The target is lysozyme from Gamasina, a group of mites. The binding site combines a helical stretch, rich in arginines and aromatic residues, with nearby loops and the edge of a strand.

Target sequence: MFRRHFENRASALLRFLCLVLDILPSSSRIVDRCEVARTIRNHSTIKEAWNIKQLVCIADQVSKFNTSAEVTRLNSQRSVGIYQIPSRFYCRDQLPAEGQAGLCHKLCGSYLDDNIVDDVRCAAIAYKRAGFRFWKVWYHQCYLNKEINSYIEGCDMN

The starting design was an 82-residue helical minibinder that met this site mainly through its second helix.

Starting sequence: MSYEEIRKRYKKAKKKTEEIYEASGGEVKLKVYFKNMKLNVKAVNLEMALDKRIKADPNDEKSKALLKEVKRLIAFLSELLD

Computed backbone of the complex, before any changes:
Amino acid sequence: MFRRHFENRASALLRFLCLVLDILPSSSRIVDRCEVARTIRNHSTIKEAWNIKQLVCIADQVSKFNTSAEVTRLNSQRSVGIYQIPSRFYCRDQLPAEGQAGLCHKLCGSYLDDNIVDDVRCAAIAYKRAGFRFWKVWYHQCYLNKEINSYIEGCDMN
Amino acid sequence: MSYEEIRKRYKKAKKKTEEIYEASGGEVKLKVYFKNMKLNVKAVNLEMALDKRIKADPNDEKSKALLKEVKRLIAFLSELLD
């Protein structure tokens, strides 16, 4: 009786701890700058070091590399993920009945998980349309940044 | 780029920004969004050109004054793109 009751309570506590750990924001992480750089090189057409440095700097400046970064904007719009993808025209919160899922072809929730490949691909689409000027931080915080080289220095790009 | 060319491009971009804003009644659809994005790219290019002029001649007071106006246009466009 005592031993069985004690073992059942320990098992329930273990299950409770697992449930609490499962509901913690496990999708939130700070991505390493070198992982961002490798992902750009390996999962986009952007191969030149100067361009990669700018994009790594942009991710730092808009999100601090936080994969779950989210900012509420006007009209219930939001900016999500390490590149702060705006929900208006690049991603959607829901798939419209007759429309596209946005220019990046993903729901905005796809940019809030631990996987940054989709974030990088969508950032490359935004870059193709508007260049680095898509991100308002770029000119003053990245282009004029005297320490820009530090963003990819020492990175294994393979 | 000369000051006069920058000033001409600024006046054109500002006028176009105001025309699009008034015509849309403040409503931003996909077509208007990309028009504003193109204007933002142009405005940032003018900011960069003015910074170059001021770096080459720190006493270029007319470029400094125009830079303030270009920065106001950029701020307005940034709000429209939010």

All structures and outcomes here were computed rather than measured. Each candidate was made by editing the template, the best design so far, and was compared with it.

## Candidate 1

Changing Tyr33 to Phe, Asn40 to His and Val41 to Ser reduced predicted binding. In the template, Tyr33 lay against the target's Phe89 and Tyr90, while Val41 leaned on its Arg133 and Asn40 only grazed it. Losing a hydroxyl or a nonpolar contact may have hurt, but the candidate had no reliable pose to inspect.

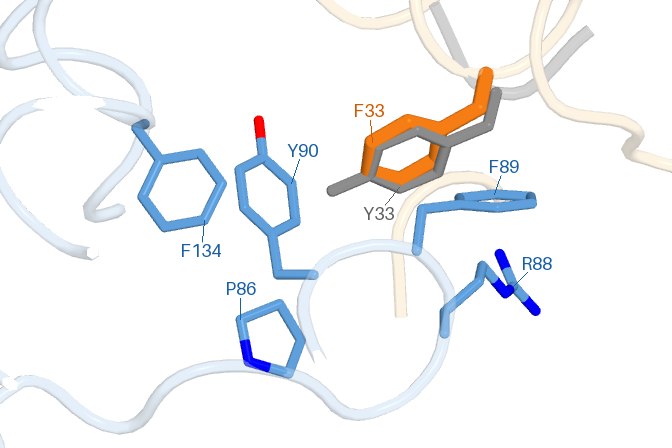
Tyr33 to Phe near Phe89 and Tyr90, with the old side chain gray, the new one orange and target residues blue. Dashes in these pictures mark polar contacts in a single prediction; a bond that most other predictions lack is treated as absent in the text.

## Candidate 2

With Phe34 to Trp, Met48 to Ile and Asp51 to Tyr, predicted affinity decreased sharply. Phe34 had rested on the target's Leu103 and Arg129, Met48 had fitted against Trp138, Tyr139 and Tyr143, and Asp51 had hydrogen-bonded to Tyr139. Bulkier or branched replacements may fit poorly there, though their placement was uncertain.

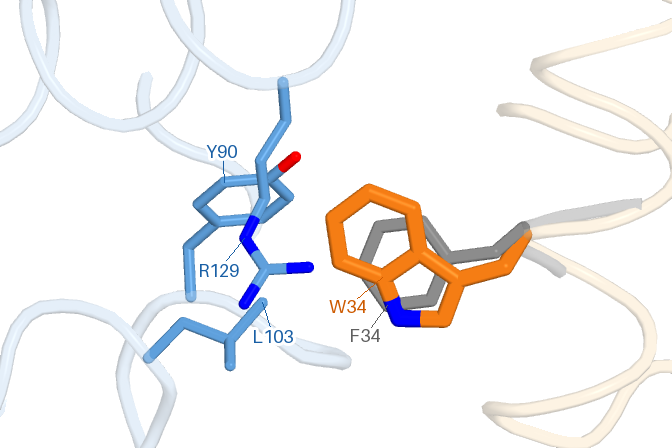
Phe34 to Trp, overlaid on the earlier pose, near the target's Tyr90, Leu103 and Arg129.

## Candidate 3

Asn45 to Asp together with Leu50 to Ala was predicted to destabilize the complex. Asn45 had hydrogen-bonded to the target's Arg133, whereas Leu50 had no consistent partner on the target. Aspartate should suit an arginine, but no dependable pose emerged to show such a pairing.

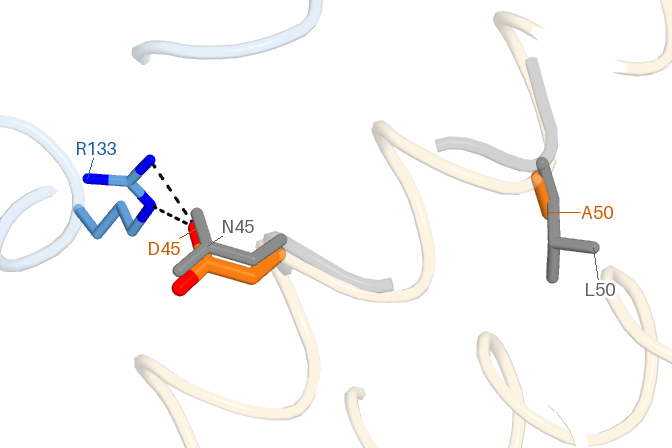
Asn45 to Asp and Leu50 to Ala, with the target's Arg133.

## Candidate 4

Leu50 to Ala alone was expected to give a much weaker binder. The binding mode became uncertain, although the leucine had made no lasting target contact. It may have supported the binder's own fold.

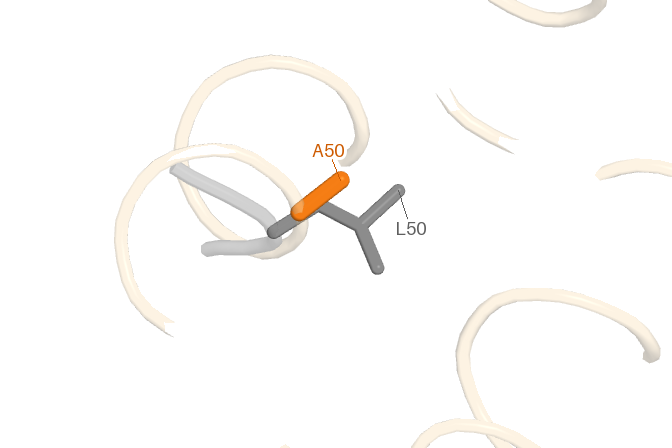
Leu50 to Ala, with no target residue close enough to draw.

## Candidate 5

Predicted affinity increased with Asp82 to Gln, at the binder's C-terminus. The aspartate had formed a salt bridge with the target's Arg73 and a backbone hydrogen bond to Arg88. Glutamine gave up both, but hydrogen-bonded to Arg73 and still lay against it. Binder Val41 also gained contact with Ala130, so a small adjustment in seating may have helped. This became the template.

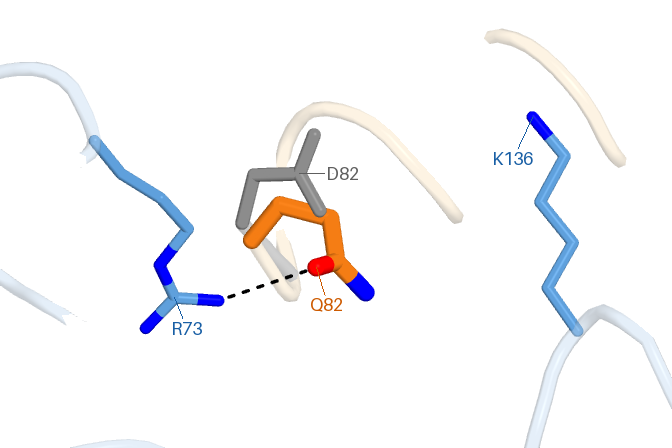
Asp82 to Gln beside the target's Arg73 and Lys136.

## Candidate 6

Asn45 to Asp left predicted binding essentially unchanged. The hydrogen bond to the target's Arg133 became a salt bridge, whose attraction may have been offset by the cost of drawing a charge out of water. The template kept Asn45.

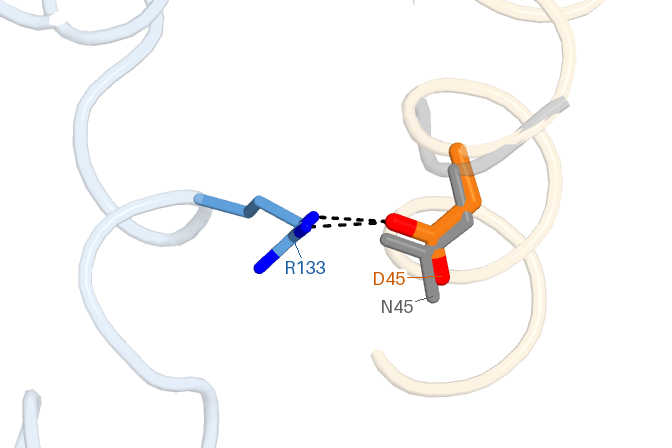
Asn45 to Asp next to the target's Arg133.

## Candidate 7

Combining Asn45 to Asp, Phe76 to Lys and Gln82 to Asp greatly reduced predicted binding. Asp45 formed a salt bridge with the target's Arg133, while Asp82 paired with Arg73 and Lys136 and made a backbone hydrogen bond with Leu74. These contacts did not explain the loss. Position 76, in the third helix, had no stable target contact either way, but a charge there might have disturbed the binder's internal packing.

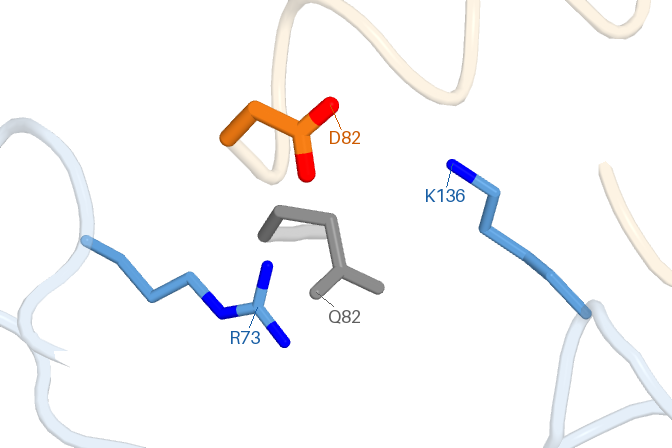
Gln82 to Asp with the target's Arg73 and Lys136.

## Candidate 8

Asn45 to Ser and Met48 to Asn were predicted to destabilize the complex severely. The pose was unresolved. Serine may be too short to reach the target's Arg133, and polar asparagine seems a poor substitute for methionine against the rings of Trp138, Tyr139 and Tyr143.

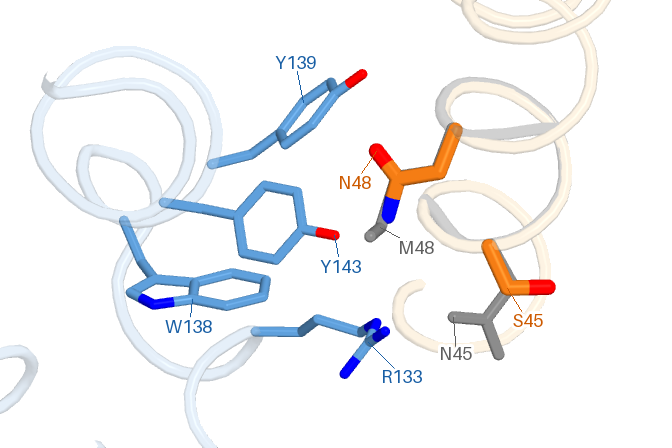
Met48 to Asn and Asn45 to Ser, overlaid on the earlier pose, with the target's Arg133, Trp138, Tyr139 and Tyr143.

## Candidate 9

For Ser24 to Thr, Asn45 to Asp and Phe76 to Lys, predicted affinity decreased steeply. Asp45 again formed its salt bridge with the target's Arg133, and neither of the other positions engaged the target consistently before or after. Since Asp45 alone had been neutral, suspicion fell on Lys76, shared with candidate 7 but never tested by itself.

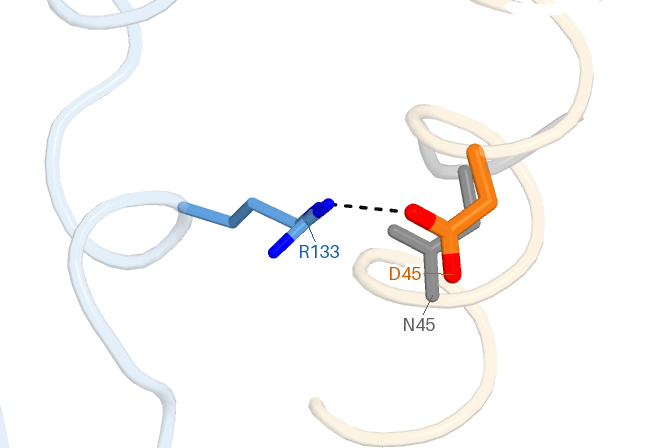
Asn45 to Asp alongside the target's Arg133.

## Candidate 10

The candidate carrying Tyr33 to Phe, Val44 to Glu and Gln82 to Tyr was expected to be a far weaker binder. The edits altered three contacts at once: Tyr33 with the target's Phe89 and Tyr90, Val44 with Arg133, and Gln82 with Arg73. Glutamate might seem a natural partner for Arg133, but valine can pack against an arginine's hydrocarbon stem. Without a trustworthy pose, the cause stayed open.

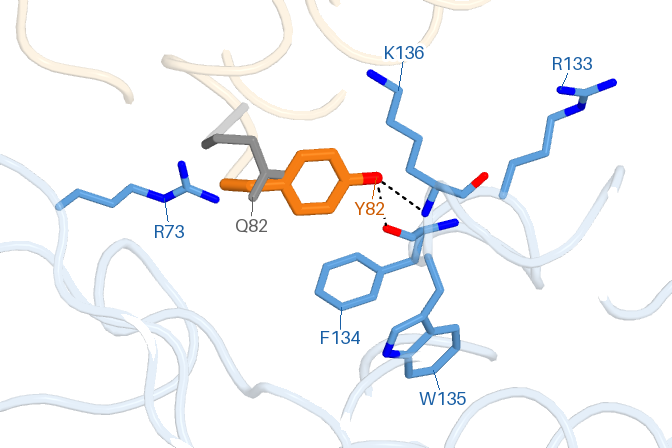
Gln82 to Tyr near the target's Arg73, Trp135 and Lys136.

## Candidate 11

Predicted binding was heavily reduced by Glu47 to Arg with Met48 to Leu. Glu47 had touched the target's Tyr139 and hydrogen-bonded to His140. Arginine reversed its charge beside an already basic site, and leucine may not follow the neighboring aromatic surface as flexible methionine did. The new contacts could not be established.

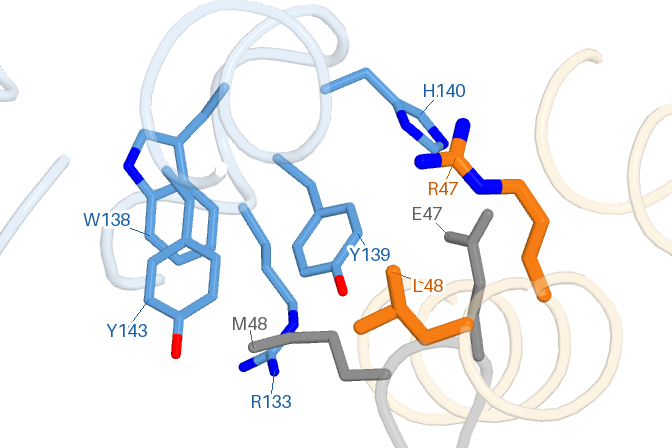
Met48 to Leu and Glu47 to Arg near the target's Trp138, Tyr139, His140 and Tyr143.

## Candidate 12

Tyr33 to Met plus Glu47 to Asn brought a large decrease in predicted affinity. Methionine offered no ring to the target's Phe89 and Tyr90, and the shorter, neutral asparagine may have fallen short of His140. Both explanations remained tentative, as the binder had no clear placement.

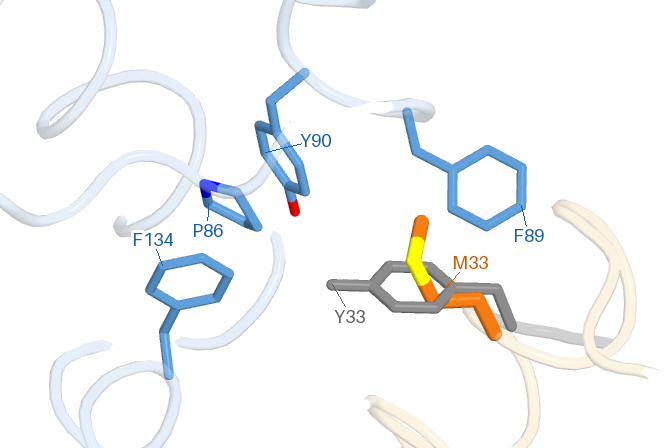
Tyr33 to Met, overlaid on the earlier pose, near the target's Phe89, Tyr90 and Phe134.

## Candidate 13

Leu50 to Ala, now on the Gln82 template, was predicted to destabilize the complex markedly. As in candidate 4, trimming a side chain with no regular target contact left the pose in doubt, suggesting an indirect effect.

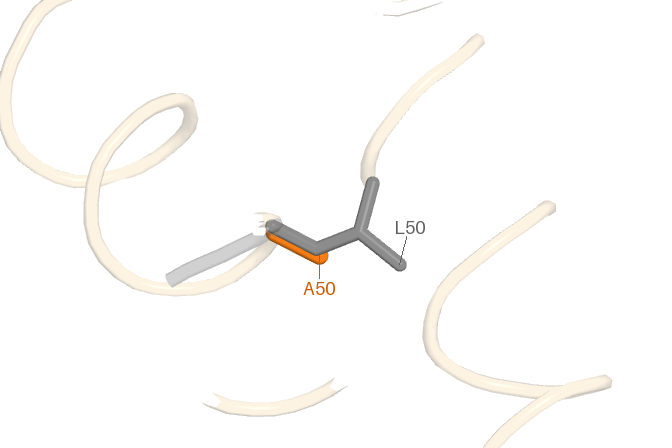
Leu50 to Ala, too far from the target for any of its residues to appear.

## Candidate 14

Leu30 to Phe, Tyr33 to Trp and Met37 to Leu produced what was expected to be a much weaker binder. Leu30 and Tyr33 had shared the target's Phe89, and Met37 had covered Ala130 and Phe134. Two larger rings and a branched side chain may have crowded this face of the helix, though no convincing pose was available to check.

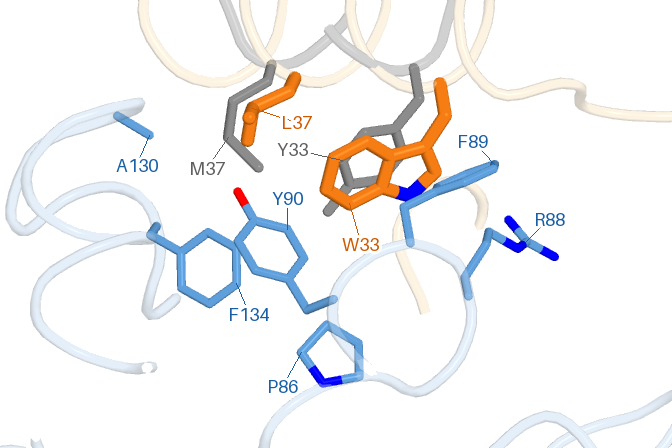
Tyr33 to Trp and Met37 to Leu near the target's Phe89, Tyr90, Ala130 and Phe134.

## Candidate 15

With Val41 to Leu, Met48 to Ile and Leu81 to Lys, predicted binding was greatly reduced. Val41 had sat against the target's Ala130 and Arg133, perhaps with little room to grow, while Leu81 had no persistent contact. The pose was again unreliable, as with every replacement of Met48, although each came with other edits.

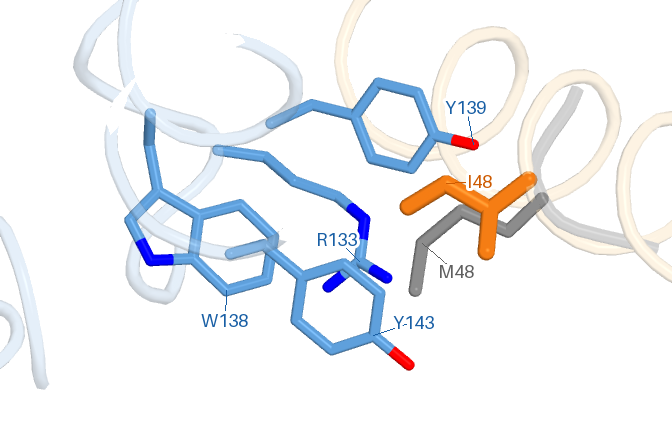
Met48 to Ile among the target's Arg133, Trp138, Tyr139 and Tyr143.

## Candidate 16

Asn36 to Tyr, Leu50 to Ala and Gln82 to Asp increased predicted affinity substantially. Asp82 regained its salt bridge with the target's Arg73 and its backbone hydrogen bond to Arg88. Elsewhere, binder Val28 met Arg88, Met37 reached Arg129, and Ser78 hydrogen-bonded to Lys136.

Positions 36 and 50 had no steady partner on the target before or after. Yet this sequence differed from candidate 4 only by Tyr36, so the tyrosine mattered in that background, perhaps by changing how the binder's helices packed. All three edits entered the template.

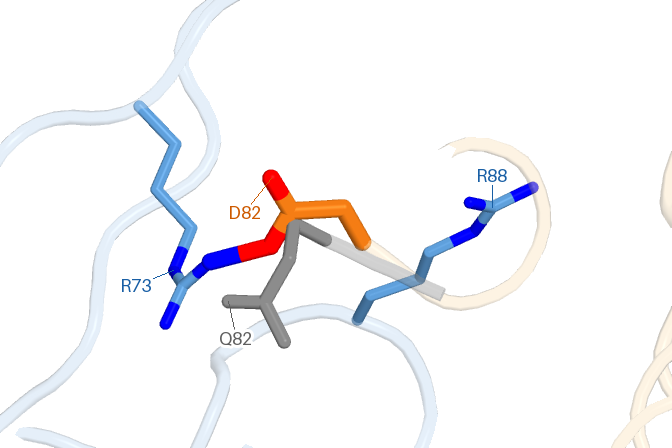
Gln82 to Asp with the target's Arg73 and Arg88.

## Candidate 17

Lys29 to Thr and Ser78 to Tyr improved predicted binding. Loop position 29 only brushed the target's Phe89 with either residue. Tyr78 exchanged serine's hydrogen bond to Lys136 for packing against that lysine and a hydrogen bond to the backbone of Arg133. This made it the likelier contributor, though the edits were not separated. Both were kept.

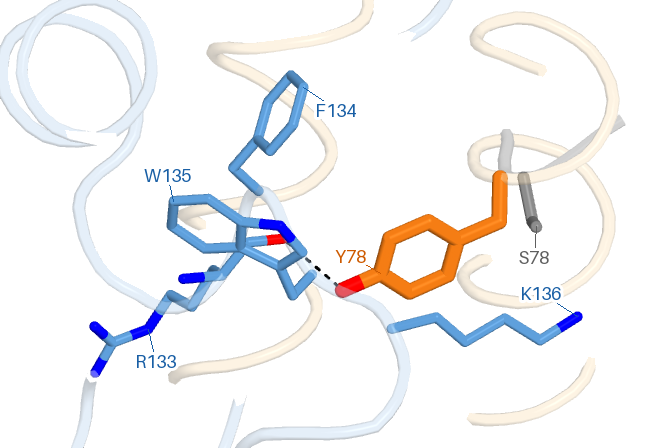
Ser78 to Tyr near the target's Arg133, Phe134, Trp135 and Lys136.

## What the predictions favor

Candidate 17 was the best design overall, with a confidently modelled interface and far stronger predicted binding than the start. It carried Thr29, Tyr36, Ala50 and Tyr78.

Final sequence: MSYEEIRKRYKKAKKKTEEIYEASGGEVTLKVYFKYMKLNVKAVNLEMAADKRIKADPNDEKSKALLKEVKRLIAFLYELLD

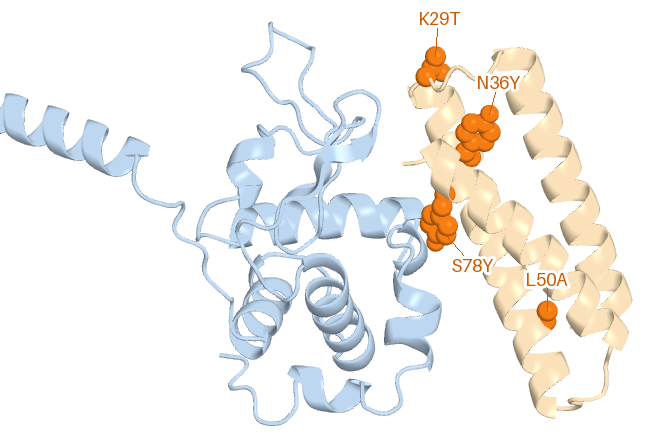
The final complex, with the target pale blue, the binder pale orange and side chains that differ from the start as orange spheres.

The predictions favor a largely nonpolar face on the second helix. Binder Leu30 and Tyr33 met the target's Phe89, with Tyr33 also hydrogen-bonding to Tyr90. Phe34 and Met37 covered Leu103, Arg129, Ala130 and Phe134, compact valines at 41 and 44 lay against Arg133, and flexible Met48 fitted Trp138, Tyr139 and Tyr143.

Around that face, they favor polar partners: Asn or Asp at binder position 45 for the target's Arg133, Glu47 for His140, and Asp51 for Tyr139. Near the binder's C-terminus, Tyr78 supplied both packing and a hydrogen bond, and Asp or Gln at 82 engaged Arg73, depending on the background.

The predictions argue against reshaping several of these contacts at once, or expecting an extra salt bridge to pay off by itself. Combinations that replaced Tyr33, Glu47 or Met48, or put lysine at 76, all fared poorly. Positions without target contacts also call for care: Ala50 was favorable only in designs that carried Tyr36.